Designing a minibinder for a Methanocella acetyltransferase

The target is a GNAT family acetyltransferase from Methanocella, possibly one domain of the full protein: MADVTYLELGPESLELIRPLWEKLNVHHLVRSPGFRQHYEQMTFDVRKADLLKKERLRVIIAICNRAPVGYCVCTVAGDTGEVDSIFVEDAYRRSGIGEQLMYRALAWLKAAGPEKIIVAVAAGNEAAIPFYESFGFMPRMTVLQLIQ

The starting minibinder is: MVELSKLDEEDKKYVKQEELKDAIDIMKEFAETKDKEKALKRVEEFDEKHKNGIPATLLMTLIITGTAPDPKTAEKILVNAGKEHKEEEERKQ

All structures and outcomes here are computed predictions, and none comes from a binding experiment.

What happens when the binder takes K to F at position 12, M to R at 60, T to V at 61 and T to K at 67? The mutant ranks lower than the starting design, which remains the template, the best design so far. The replacements fall in helix 1, helix 4 and the loop after it. Neither design settles convincingly on the target, so there are no reliable contacts to compare.

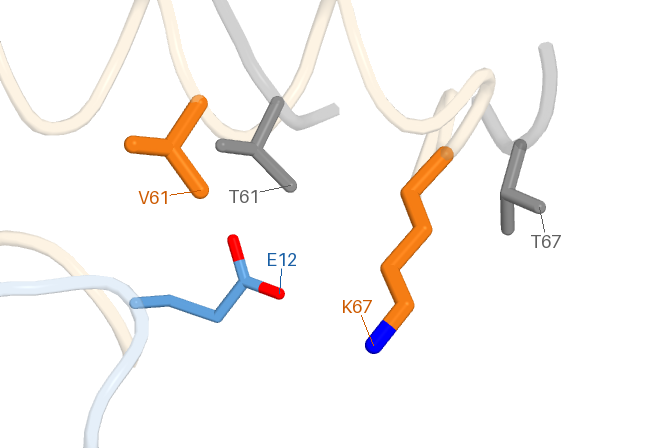
T to V at 61 and T to K at 67 near target E12, with the old binder overlaid on the new pose; old side chains are gray, new ones orange and target residues blue. Each close-up shows one of several predicted models, with close polar atoms joined by dashes; only those that persist from model to model count as bonds in the text.

How does E to Q at position 44 fare? It is computed to be unfavorable. It removes a negative charge from binder helix 3 with little change in size, but the binding position stays uncertain, and the template is kept.

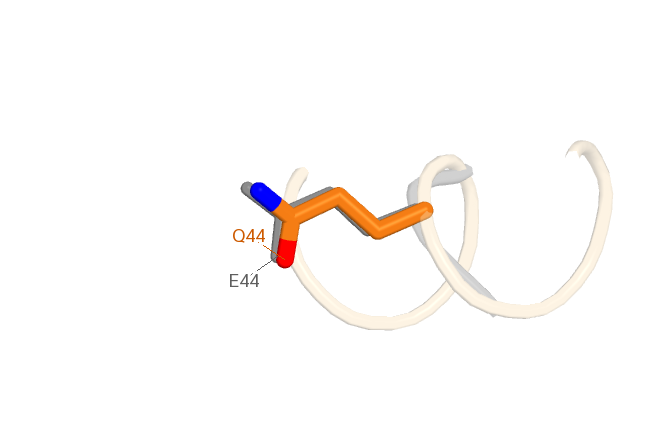
E to Q at 44, with the old binder overlaid on the new pose and no target residue close enough to draw.

What about T to K at position 67 alone? This also ranks lower and is dropped. A long, positive side chain in this binder loop is not enough to establish a clear binding mode.

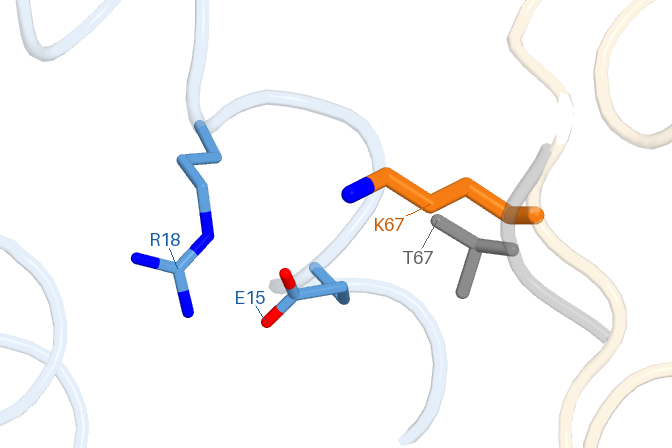
T to K at 67, with target E15 and R18.

What follows from M to S at position 1, L to K at 62, I to M at 64 and N to H at 80? Predicted affinity decreases. The set alters the binder's N-terminus and helices 4 and 5, including a swap of hydrophobic leucine for charged lysine. Without a dependable pose, the cause is unclear.

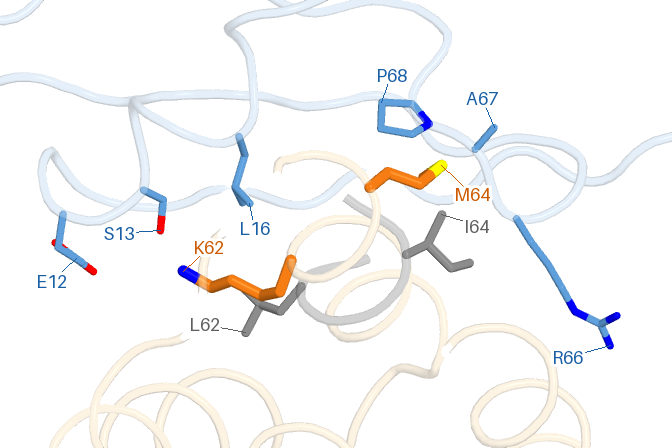
I to M at 64 and L to K at 62, with target E12, S13, L16 and R66 to P68.

How about L to I at position 4, L to Y at 58, I to V at 64 and E to Q at 84? The combination ranks below the template. Binder position 84 loses its charge while keeping its length, and helix 4 gains an aromatic ring, but no well-defined interface emerges.

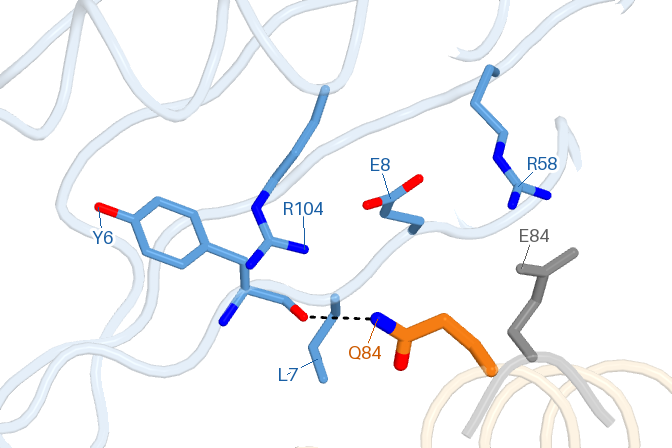
E to Q at 84, with target Y6, L7, E8, R58 and R104.

What comes of M to W at position 1, T to Y at 57, L to M at 62 and T to K at 67? They are computed to be unfavorable together. Despite the added aromatic surface, the binder's placement remains unresolved, and the starting design is still the template.

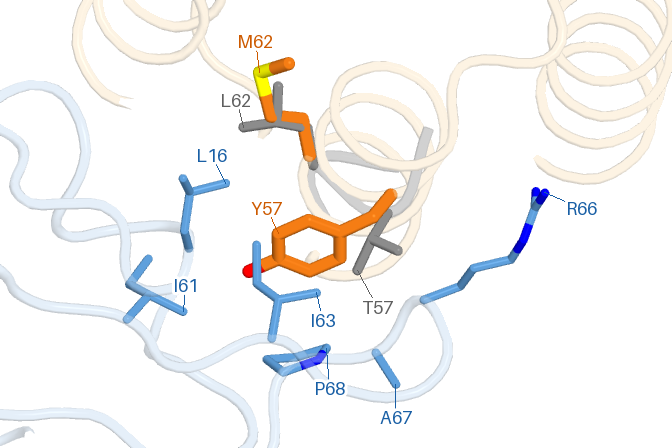
T to Y at 57 and L to M at 62 near target L16, I63 and R66, with the old binder overlaid on the new pose.

What does E to S at position 84 do? Predicted affinity increases greatly, and the binder now adopts a well-defined pose. Binder S84, in helix 5, rests against L7 and E8 in a target strand and hydrogen bonds to the backbone of E8. A small hydroxyl side chain plausibly lets the helix approach closely, whereas glutamate needs more room and could be repelled by target E8. Size may matter as well as charge, since the mutant carrying glutamine found no clear pose, although it had other replacements too. This mutant becomes the template.

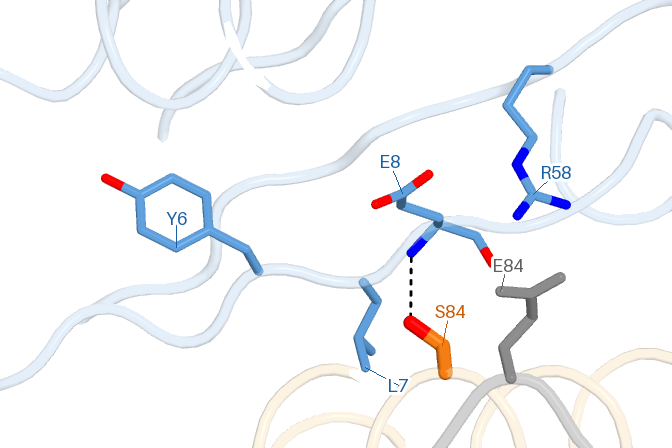
E to S at 84, with target Y6, L7, E8 and R58.

What is the effect of I to S at position 64, K to N at 76, I to L at 77 and S to K at 84? The mutant ranks far lower, and the defined pose disappears. In the template, binder I64 lies against target R66, while binder K76 and I77 both meet target E12. Lysine at 84 may be too long for the space beside the target strand, but any of these replacements could contribute. The template stands.

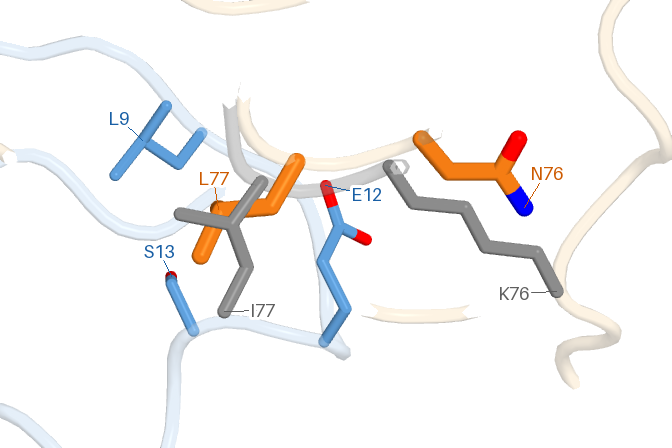
I to L at 77 and K to N at 76, with target L9, E12 and S13.

And H to Y at position 85? This is computed to be favorable. The binder's histidine in helix 5 only grazes target L7, whereas tyrosine packs against target T5, probably because its larger ring reaches farther along the strand.

Other contacts rearrange too. Binder D47 gains a salt bridge to target R66, and binder I54 and T57 meet target T5 and I63, respectively. Meanwhile, binder M60 and I64 lose their packing with R66, and binder T61 loses a hydrogen bond to its backbone. The benefit may therefore extend beyond the ring itself. Y85 joins the template.

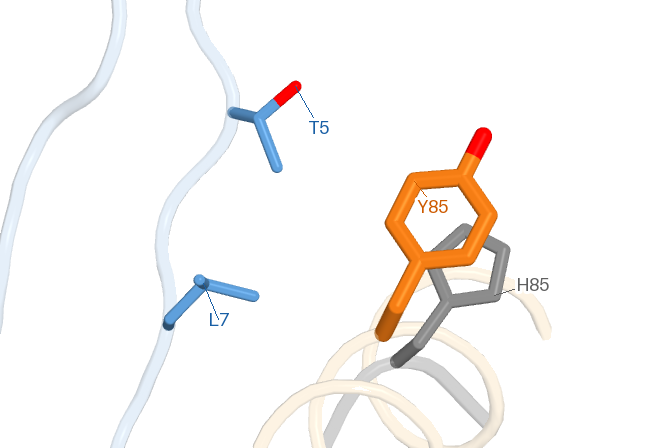
H to Y at 85, with target T5 and L7.

How does the binder respond to D to E at position 47, G to E at 53, T to I at 57 and T to S at 65? It ranks higher. Binder E47 keeps the salt bridge to target R66, and binder E53, like the glycine before it, hardly reaches that arginine. Binder I57 retains contact with target I63 and R66 but gives up A67. Binder S65 stays against target P19 while leaving R18, and binder L62 newly meets target E15.

Isoleucine may suit the hydrophobic surface of target I63 better than threonine, and replacing glycine may steady helix 4. No replacement is tested alone, so the credit is shared, and all four enter the template.

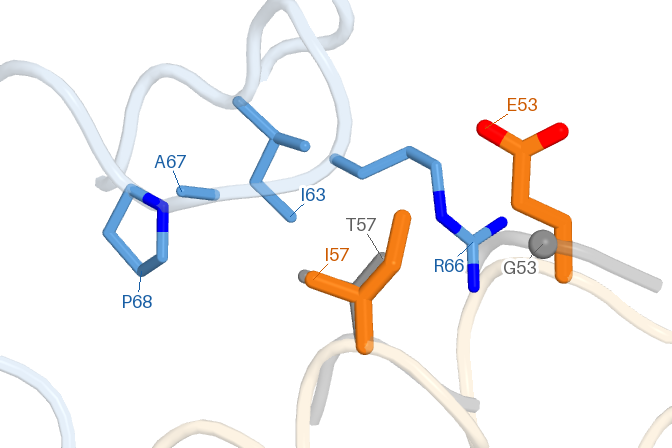
T to I at 57 and G to E at 53, with target I63, R66, A67 and P68.

What about I to A at position 57, L to I at 62, A to R at 81 and R to Q at 91? Predicted affinity decreases sharply, and the binder takes a different pose. Binder A57 loses target I63 and only brushes R66. Binder position 62 moves from target E15 and L16 to I63 and P68, while binder R81, like the alanine before it, makes only marginal contact. Binder Q91 gives up the salt bridge to target E8. Losing both packing and a charge pair could explain the drop. The template is unchanged.

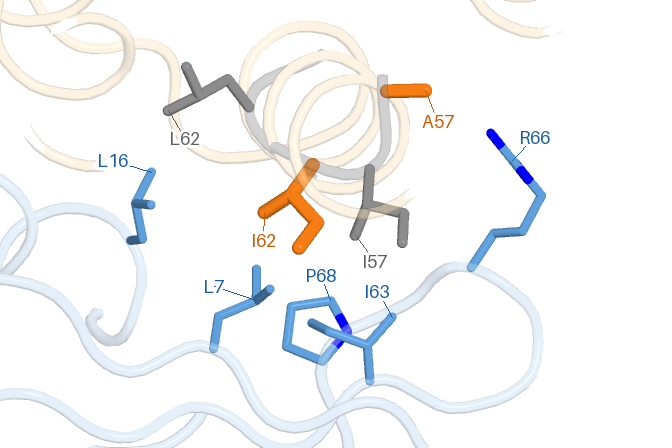
L to I at 62 and I to A at 57 near target L7, L16, I63, R66 and P68, with the old binder overlaid on the new pose.

Where do M to K at position 60, T to V at 67, S to I at 84 and Y to N at 85 lead? They are computed to be strongly unfavorable and are discarded. Binder position 60 remains peripheral, but V67 lacks the hydroxyl that hydrogen bonds to target E15. Binder I84 packs against target E8, L9 and R58 without serine's bond to the backbone, and binder N85 loses target T5.

The pose shifts, breaking the salt bridges from binder E88 to target R104 and from binder R91 to target E8. Binder E88 ends up beside the similarly charged E8. The new packing apparently cannot make up for these polar losses.

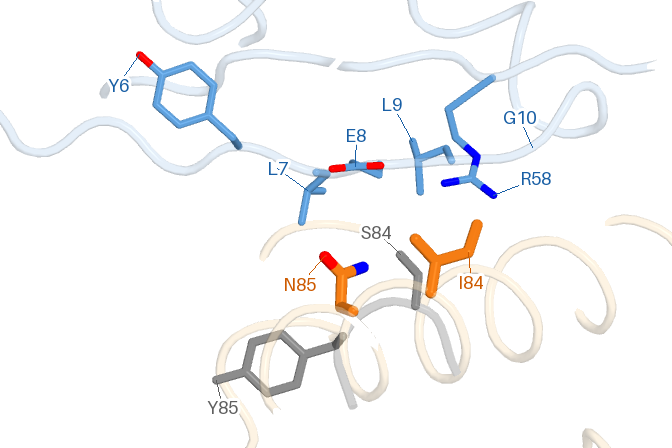
S to I at 84 and Y to N at 85 near target Y6 to G10 and R58, with the old binder overlaid on the new pose.

What happens with E to D at position 47, L to S at 58, L to K at 62 and A to L at 81? The result ranks far below the template, which is kept. Binder D47 preserves the salt bridge to target R66, and binder L81 gains contact with target L9. However, binder S58 leaves target L7 and L16, and binder K62 finds no stable partner. The pose slides, and binder I57 loses target I63 and R66. A likely reason is that polar side chains cover the hydrophobic patch around target L16 poorly.

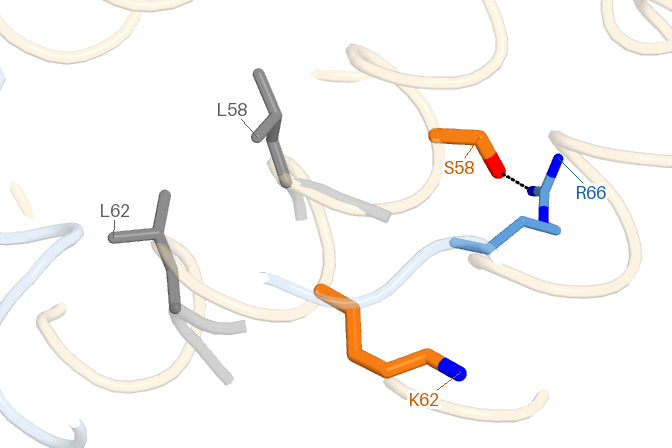
L to S at 58 and L to K at 62 near target R66, with the old binder overlaid on the new pose.

How do T to M at position 61, T to I at 67, I to F at 77 and R to F at 91 fare? Predicted affinity decreases substantially, so none is retained. Binder M61 keeps threonine's contacts with target L16 and P68, and binder F77 moves from target E12 to S13 and L16. Binder I67 cannot hydrogen bond to target E15, nor can binder F91 form a salt bridge with target E8. Binder L58, L62 and S65 also lose contacts, suggesting that the extra bulk disturbs how helix 4 sits.

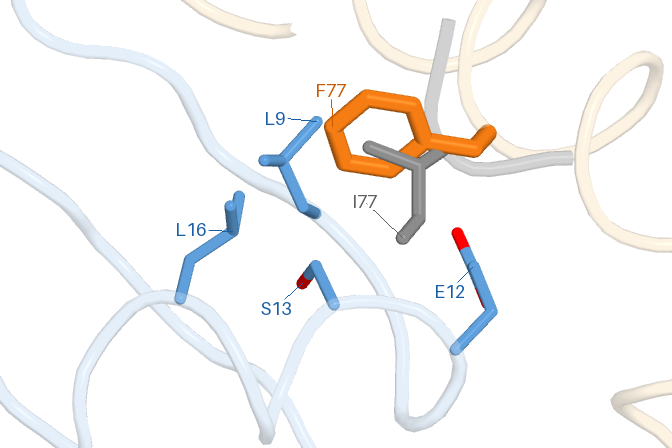
I to F at 77, with target L9, E12, S13 and L16.

What results from V to K at position 2, K to P at 51, I to V at 57 and L to I at 58? The ranking is essentially unchanged, and the template stays. Binder V57 still meets target I63 and R66, and binder I58 keeps target L16 but loses L7. Binder position 51 has no lasting contact either way. Binder K2 gives up valine's packing with target P11, L52 and R56 and its backbone hydrogen bonds to L52 and K54. The contacts do not explain why this costs so little, though the N-terminal attachment may be dispensable.

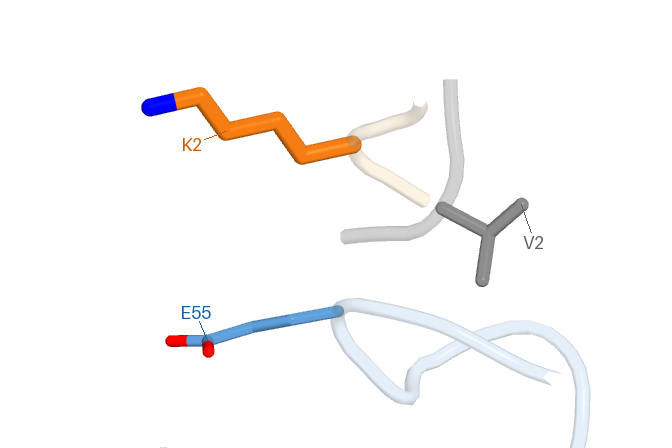
V to K at 2 near target E55, with the old binder overlaid on the new pose.

The best design overall ranks far above the start and has a well-defined predicted interface. It carries E47, E53, I57, S65, S84 and Y85: MVELSKLDEEDKKYVKQEELKDAIDIMKEFAETKDKEKALKRVEEFEEKHKNEIPAILLMTLIISGTAPDPKTAEKILVNAGKSYKEEEERKQ

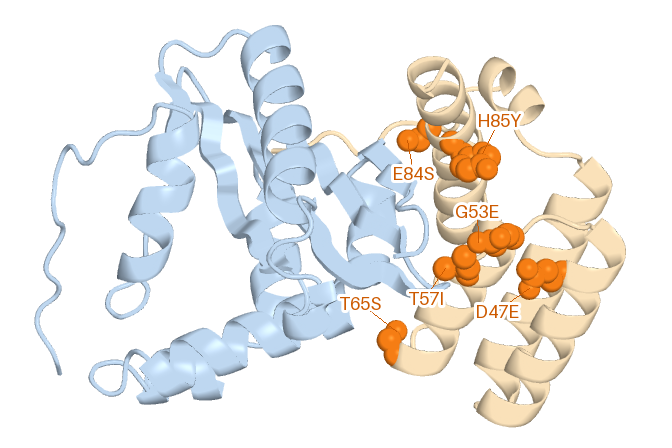
The final complex, with the target pale blue, the binder pale orange and side chains that differ from the start as orange spheres.

The predictions favor a binder whose helices 4 and 5 carry most of the interface. The clearest preferences, each tested alone, are a small serine at binder position 84, bonding to the backbone of target E8, and tyrosine at 85 against target T5. Evidence from combined replacements favors hydrophobic side chains at binder positions 57, 58 and 62 to cover target I63, L7 and L16, with some tolerance for similar residues at 57 and 58. Binder T61 and S65 extend this face to target P68 and P19.

Around that patch, the modelled interface pairs an acid at binder position 47 with target R66, binder T67 with target E15, binder E88 with target R104, and binder R91 with target E8. Binder K76, I77 and N80 gather at target E12. The predictions argue against larger side chains at binder position 84, polar ones at 58 and 62, and trading the hydroxyl at 67 or the charge at 91 for hydrophobic bulk.